The starting design was a nanobody modelled against nucleoside 2-deoxyribosyltransferase, lying across a strand and the neighbouring helices of the target.

Target sequence: MRIYLCGPINGCTDEECKDWRLHIKQQMGADLCIDPMRRDYRGREDQCVEEIVELDKIDVLQSTLVLVNYDRPSVGTSMEVLFAWMHHKPIVVVCKPGTVISPWLRYHSNYIVNSFEDAIAIIGVYARGEV

Starting nanobody: EVQLVESGGGLVQAGGSLRLFCAASGFTFNPDIFAWLRQAPGKRREWVAMIKLGGGTDYADSVKDRFTISRDNAKNTVSLQMNSLKPEDTAIYFCAAMVFSRTIRNIVTVHWGQGTQVTVSS

Backbone model:
């Protein structure tokens, strides 16, 4: 199992982009996660456009499941979700209760849950071959 | 109000057996999936077993053939029979109930119990 940690980075504080990824790595095991924040491009995005996009695509392709933090919607997150869907990756979305989620995101996701602890439970179902 | 209450934890010698129970209340429909997860001090949370409403089961490799999950849909209870217990099975065991929305595609609500301690001494 290799879980891609998908979510906003550009314009985020450490709390918004690093802390949840660290929490997931602690709970699931860092060896099972592909964390794009291992390459922190904040503050130099304009100089690294091709590198950011191509390496993130490689990370998604190497994953067996994509975990999406949708607390703060972003263009990059949404495009990565579509890319993952087109490459047949299971997609688990985490968002706060009451978040309005577009039909596009609902269509391109397998499960939508309200917390990362709920996501941990659902990822176990996927690891066991649940459809 | 939805509640999950675990029971049956305790201290047991290696090679022994223990049966955990989870009583679910406040659900409008039987949960689609019951699961057991566990977490030992300083270790990651581990998925242990699940049972679907229709009776299908699955287990983590580390507990396969030693643990058996079952559910009673009339009473809305789930149990975990744990045989041939090992010290590495020592953990807090959590019951989870998963409800798939009947009206909104892909939405899953997960309800958690408070956990019950299982300690296996060598």
């Amino acid at each position: 199992m290799r879980i891609y940690l998908c979510g906003p980075i550009n314009g985020c504080t450490d709390e918004e982009c690093k802390d949840w990824r660290l929490h997931i790595k602690q709970q699931m095991g860092a060896d099972l996660c592909i964390d794009p924040m291992r390459r922190d491009y904040r503050g130099r995005e304009d100089q690294c456009v091709e590198e950011i996009v191509e390496l993130d695509k490689i990370d998604v392709l190497q994953s067996t499941l994509v975990l999406v933090n949708y607390d703060r919607p972003s263009v990059g997150t949404s495009m990565e979700v579509l890319f993952a869907w087109m490459h047949h990756k299971p997609i688990v979305v985490v968002c706060k209760p009451g978040t309005v989620i577009s039909p596009w995101l609902r269509y391109h996701s397998n499960y939508i849950v309200n917390s990362f602890e709920d996501a941990i439970a659902i990822i176990g179902v996927y690891a066991r071959g649940e459809v | 109000e939805v509640q999950l209450v675990e029971s049956g934890g305790g201290l047991v010698q290696a090679g022994g057996s223990l049966r955990l129970f989870c009583a679910a209340s406040g659900f409008t429909f039987n949960p689609d999936i019951f699961a057991w997860l566990r977490q030992a001090p300083g270790k990651r949370r581990e998925w242990v077993a699940m049972i679907k409403l229709g009776g299908g089961t699955d287990y983590a490799d580390s507990v396969k053939d030693r643990f058996t999950i079952s559910r009673d849909n009339a009473k809305n209870t789930v149990s975990l029979q744990m045989n041939s217990l090992k010290p590495e099975d020592t953990a807090i065991y959590f019951c989870a109930a998963m409800v798939f929305s009947r009206t909104i595609r892909n939405i899953v609500t997960v309800h958690w119990g408070q956990g019950t301690q299982v300690t296996v001494s060598s």

Nothing here rests on binding measurements; every structure and effect was predicted. Residues are numbered sequentially along each chain, without an antibody scheme.

In CDR3, binder N106 and V108 made backbone hydrogen bonds with target I112, while binder F100 lay against target Y111. Binder M98 covered a hydrophobic helical patch formed by target A121, I122 and V125. From CDR2, K52 formed a salt bridge with target E130, and D58 rested on target R128. The framework also took part, with W47 against target G124 and R128, and with R44 and R45 forming salt bridges to target D31 and E117, respectively.

The first mutant combined I33M in CDR1 with N106R in CDR3. Binder I33 had only grazed target V125, whereas N106 had hydrogen-bonded to the backbone of target R106, S109 and I112 and touched N110. With these mutations, the binder appeared in the prediction to bind less tightly. The methionine reached target V125 and the arginine kept the hydrogen bonds, but packing against target I112 was lost, as were the CDR2 contacts with target E130 and R128. Those losses may have outweighed the gain.

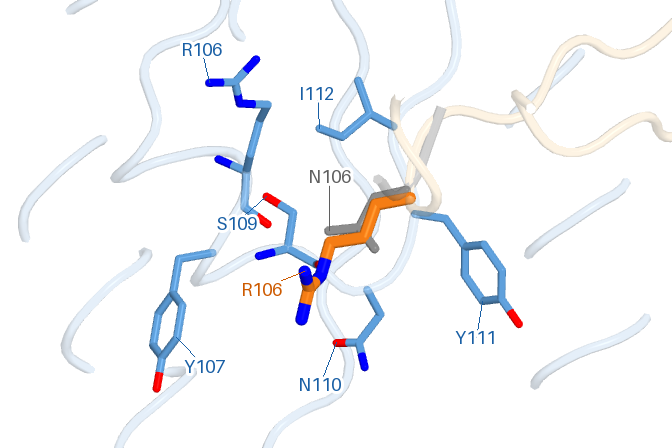
Binder N106R beside target R106, S109, N110 and I112, with the old side chain gray, the new one orange and target residues blue. Dashes in these pictures mark polar contacts in a single prediction; the discussion ignores those that don't recur across predictions.

N106T and V108A altered both residues paired with the backbone of target I112; the valine had also nestled against target Y111 and I122. With these engineered in, the target was predicted to find the binder a far looser partner. No reliable bound arrangement emerged. Alanine probably left hydrophobic space unfilled, although the threonine could also have been responsible.

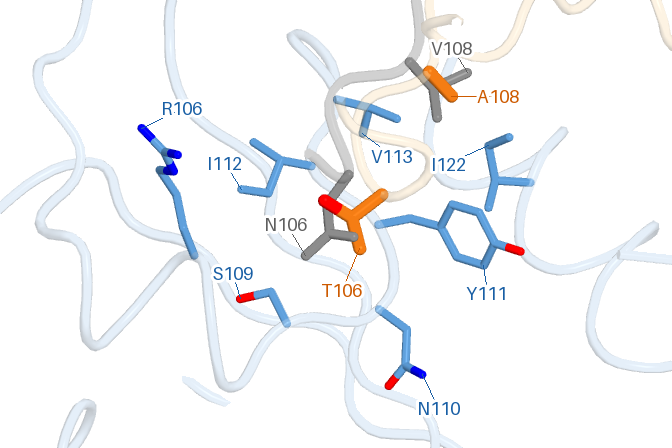
Binder N106T and V108A with target N110, Y111, I112 and I122.

R105N and I107Y changed a CDR3 arginine that had skimmed target R106 and Y107 and an isoleucine that had leaned on target I112. The predicted affinity, set against the current lead, came out about even, and the starting design was retained. The tyrosine kept the contact with target I112 and hydrogen-bonded to N114, while the asparagine only brushed I112. An exposed hydrogen bond often gains little because it replaces one with water, which may have applied here.

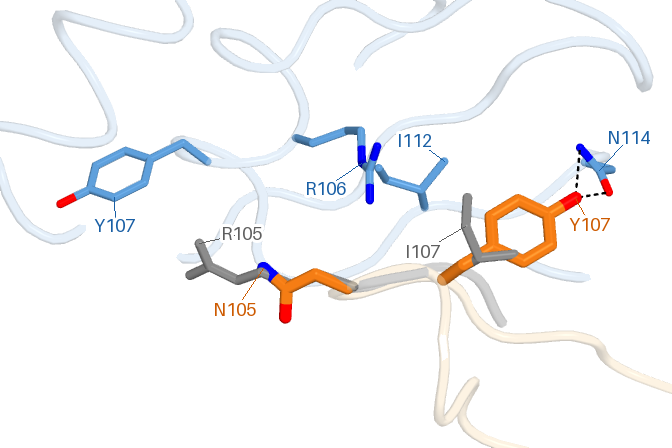
Binder R105N and I107Y with target R106, Y107, I112 and N114.

M98V and R105S shortened the methionine on target A121, I122 and V125 and the arginine near target R106 and Y107. This mutant's computed grip was looser than before. Its position on the target was uncertain, so no new contacts could be read. Valine may have been too short to reach the helical patch, but its effect was not separated from the serine's.

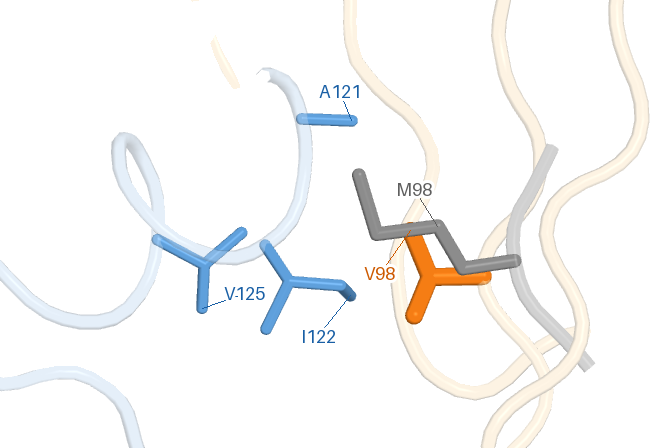
Binder M98V facing target A121, I122 and V125.

D58W replaced the CDR2 aspartate that had rested on target R128. With this mutation, the modelled binder appeared to bind more tightly, and it became the current lead. The tryptophan also lay against target R128. Elsewhere, binder I33 settled onto target V125, and binder W47 gained contact with target M28 and a hydrogen bond to the backbone of I120. An indole ring offers arginine a broad face for stacking and cation–π attraction, which plausibly served better than the negative charge.

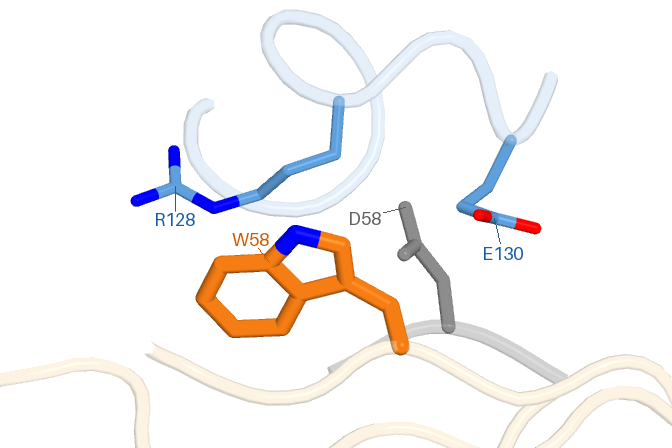
Binder D58W beside target R128 and E130.

F100Y added a hydroxyl to the CDR3 ring that had touched target Y111 and V131. The target was expected to find this mutant a much looser partner than the current lead, and the complex could not be modelled with confidence. As a lone mutation, it showed how sensitive this position was. The likely reason was that the hydroxyl lacked either room or a hydrogen-bonding partner.

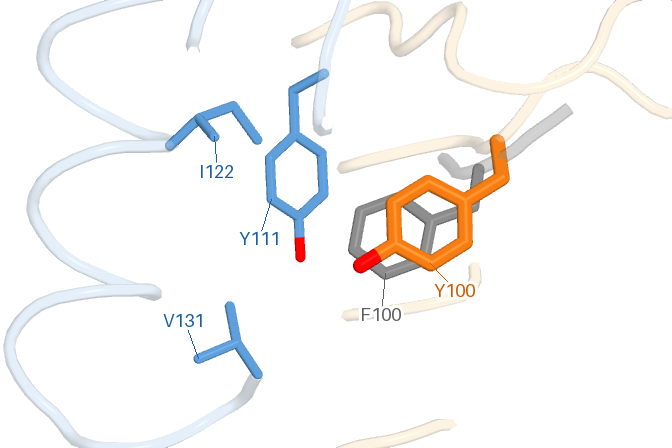
Binder F100Y among target Y111, I122 and V131.

M98Y and V108W put large aromatics in place of the methionine on target A121, I122 and V125 and the valine on target Y111 and I122. Set against the current lead, the computed affinity came out far behind. No dependable structure resulted. Since both original residues met target I122, enlarging them together may have crowded that spot and disturbed the backbone pairing nearby.

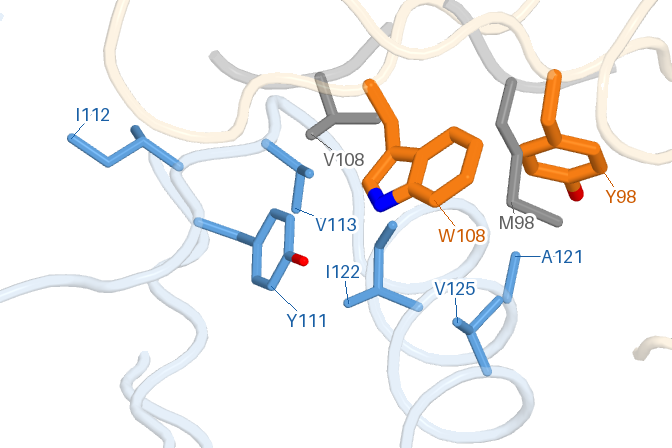
Binder M98Y and V108W with target Y111, I112, A121, I122 and V125.

I33P and I107T removed isoleucines that had contacted target V125 and I112, respectively. The mutant's predicted grip was far looser than before. Proline still met target V125, and threonine traded the I112 contact for a hydrogen bond to target R106. Binder R105 and V110 even gained contacts with target R106 and A121, so the interface did not explain the drop. Proline restricts the backbone and might have strained CDR1.

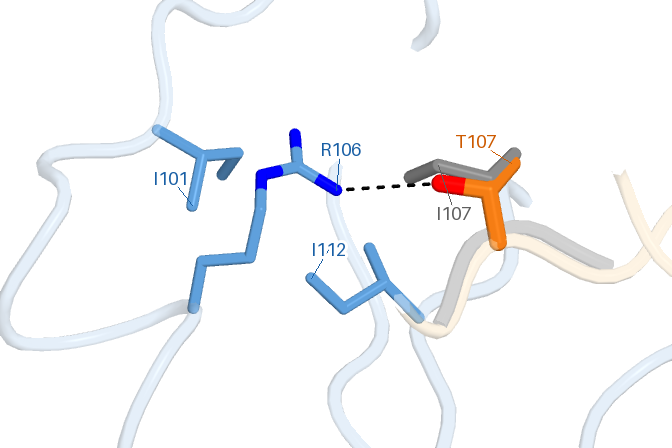
Binder I107T near target I101, R106 and I112.

T57I in CDR2 came with V110I in CDR3. The threonine had scarcely reached target E130, while the valine had sat against target D118 and I122. With this pair, the binder appeared in the calculation to bind far less tightly, and it had no trustworthy placement. There may have been little room for an extra carbon against the helix, though T57I could not be ruled out.

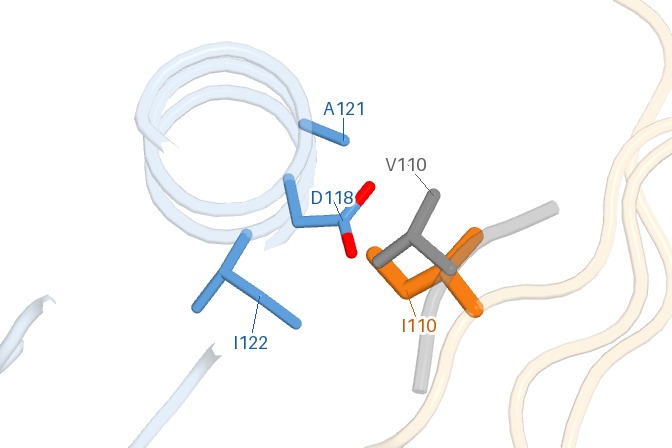
Binder V110I facing target D118, A121 and I122.

N106G and I107T changed adjacent CDR3 residues. The asparagine had bonded to the backbone of target R106, S109 and I112 and touched N110, and the isoleucine had lain on target I112. With both engineered in, the target was predicted to find the binder a tighter partner, and the pair joined D58W in the current lead. Glycine kept only the backbone bond to target I112, and threonine hydrogen-bonded to target R106. Binder R105 now lay along target R106 and Y107 and bonded to the latter's backbone, while binder K52 lost some contact with target E130. Glycine's flexibility perhaps let the loop settle differently. The result also suggested that the earlier loss with I107T owed more to the accompanying proline, or that threonine needed glycine beside it.

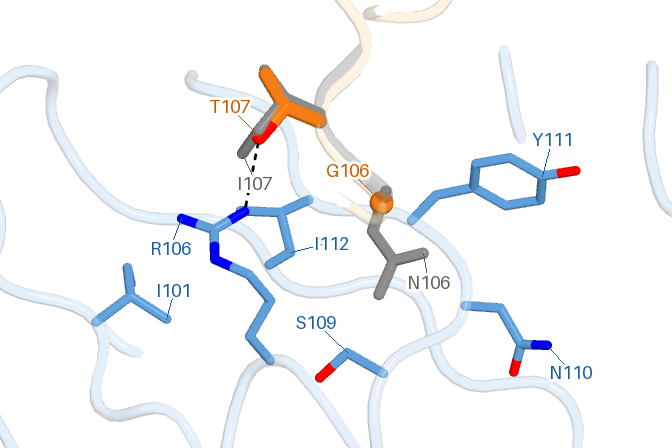
Binder N106G and I107T with target R106, S109, N110 and I112.

K52R and V110I were both conservative mutations, one at the salt bridge to target E130 and the other at the contact with target D118 and I122. The predicted affinity came out far behind that of the current lead. No convincing complex was obtained. V110I had now featured in two large losses, which suggested a snug site for valine, although it had not been tested alone.

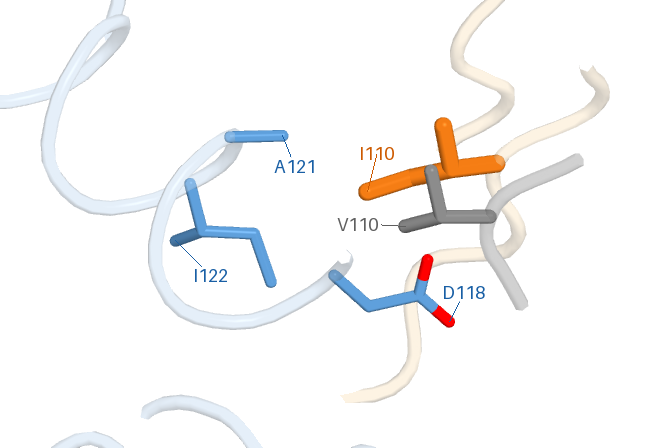
Binder V110I beside target D118, A121 and I122.

W58G and T107I removed the indole from target R128 and reverted the threonine that had bonded to target R106. This mutant's modelled grip was much looser than before. Glycine made no lasting contact, and isoleucine returned to target I112. Contacts shifted elsewhere too, including the loss of hydrogen bonds from binder Q39 and R45 to target Q27. Given the earlier gain from D58W alone, losing the ring probably accounted for part of the decline.

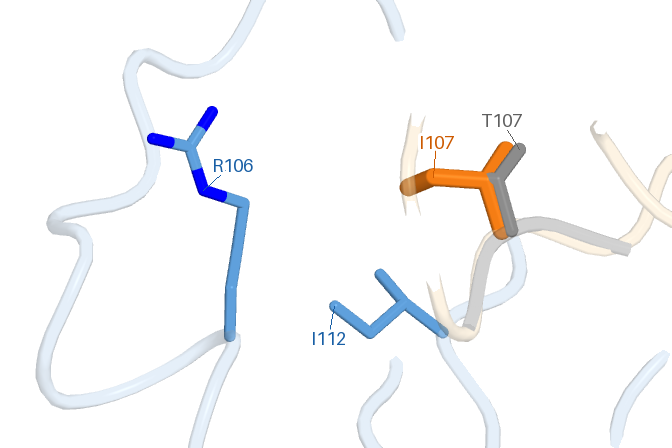
Binder T107I with target R106 and I112.

R105S and G106M replaced the arginine lying along target R106 and Y107 and the glycine paired with target I112. With these mutations, the binder was predicted to bind far less tightly, and its bound position remained unresolved. Serine presumably could not reproduce the arginine's long reach, and methionine may have restricted the loop, but the two effects could not be separated.

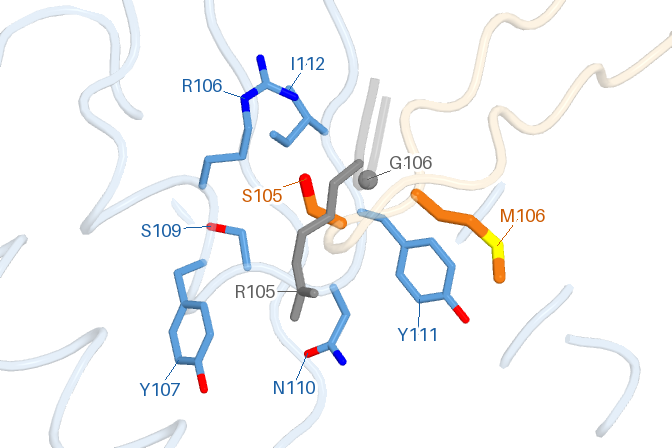
Binder R105S and G106M with target R106, Y107, N110 and I112.

M98F exchanged the methionine on target A121, I122 and V125 for a rigid ring. The target was expected to find this binder an essentially unchanged partner, so the current lead stood. Phenylalanine covered the same patch. Binder W47 gained contact with target A121 and V125, and binder F100 with target I122, while binder Q39 lost its bond to target Q27 and binder R44 drew away from target M28 and G29. The gains and losses seemed to cancel.

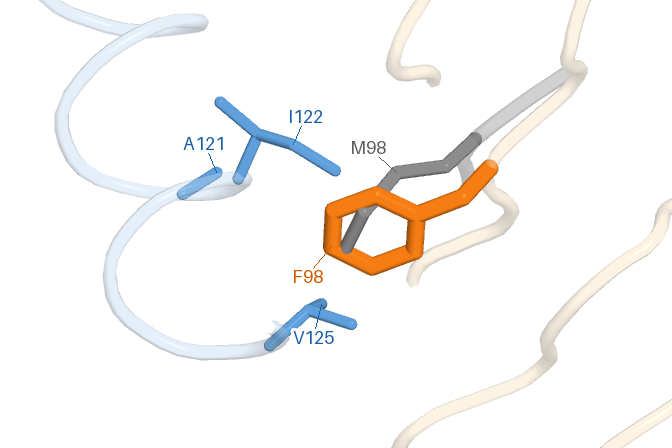
Binder M98F facing target A121, I122 and V125.

M98F was then combined with I104L, pairing the mutation at the helical patch with one at a CDR3 residue that had only grazed target R106. The computed affinity, set against the current lead, came out ahead, and both mutations were carried forward. Leucine still made only glancing contact, and the other gains and losses matched those of M98F alone. The comparison pointed to I104L as the difference, at least alongside F98, but the contacts did not reveal why.

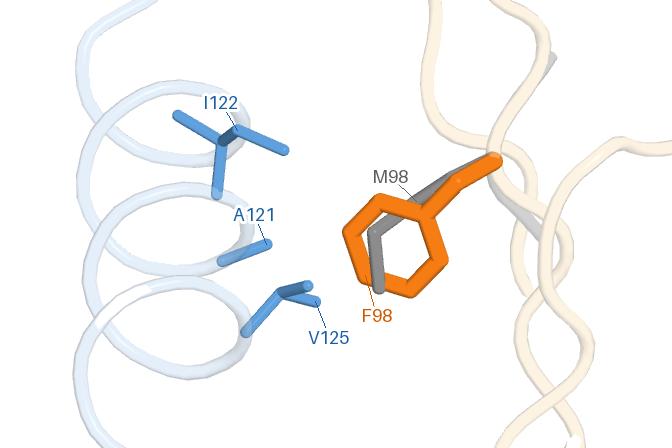
Binder M98F with target A121, I122 and V125.

T107K placed a long, positively charged side chain where threonine had hydrogen-bonded to target R106. The mutant's predicted grip was looser than before, and it was set aside. Lysine bonded to target N114 instead. Giving up the bond to target R106, and bringing a like charge near that arginine, probably cost more than the new bond returned.

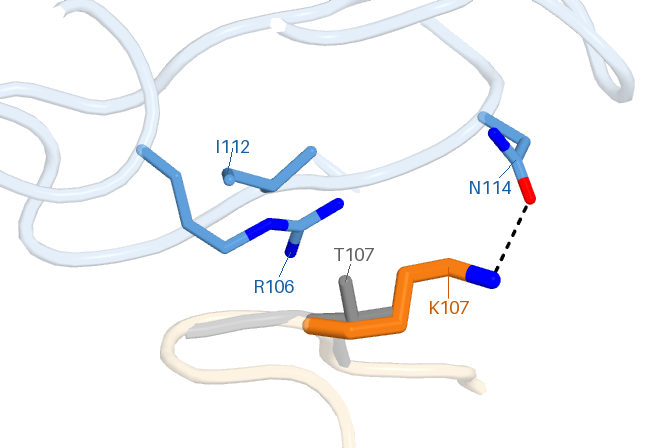
Binder T107K among target R106, I112 and N114.

The best design overall carried D58W, M98F, I104L, N106G and I107T. It was predicted to bind far better than the starting nanobody, with a confidently modelled interface.

Final nanobody: EVQLVESGGGLVQAGGSLRLFCAASGFTFNPDIFAWLRQAPGKRREWVAMIKLGGGTWYADSVKDRFTISRDNAKNTVSLQMNSLKPEDTAIYFCAAFVFSRTLRGTVTVHWGQGTQVTVSS

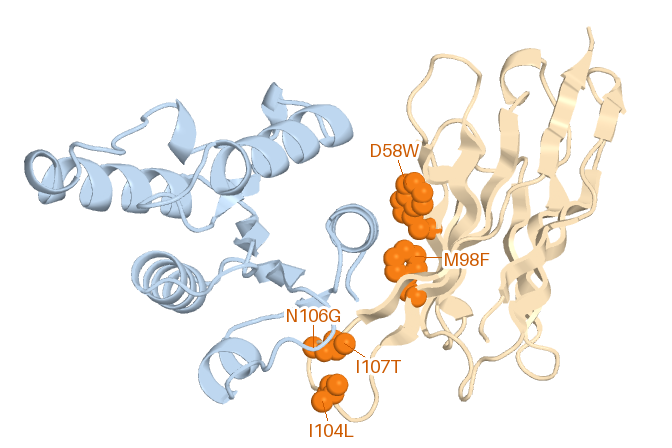
The whole final complex, with the target pale blue, the binder pale orange and side chains that differ from the start as orange spheres.

Taken together, the predictions favored a binder that paired its CDR3 backbone with target I112, through positions 106 and 108, and covered the adjacent surface with well-fitted hydrophobic side chains. That meant phenylalanine or methionine at binder 98 over target A121, I122 and V125, phenylalanine at 100 and valine at 108 against target Y111, and valine at 110 against target D118 and A121. Target R128 was best served by tryptophan at binder 58, with binder W47 and M50 alongside. Near target R106 and Y107, the favored binder loop combined leucine at 104, a long arginine at 105, a flexible glycine at 106 and a small hydrogen-bonding threonine at 107.

The clearest things to avoid, by these predictions, were tyrosine at binder 100 and lysine at 107. Evidence from paired mutations also argued, less directly, against shrinking or enlarging binder V108, enlarging V110, placing valine or tyrosine at 98, putting proline at 33, and cutting W58 back to glycine or R105 to serine.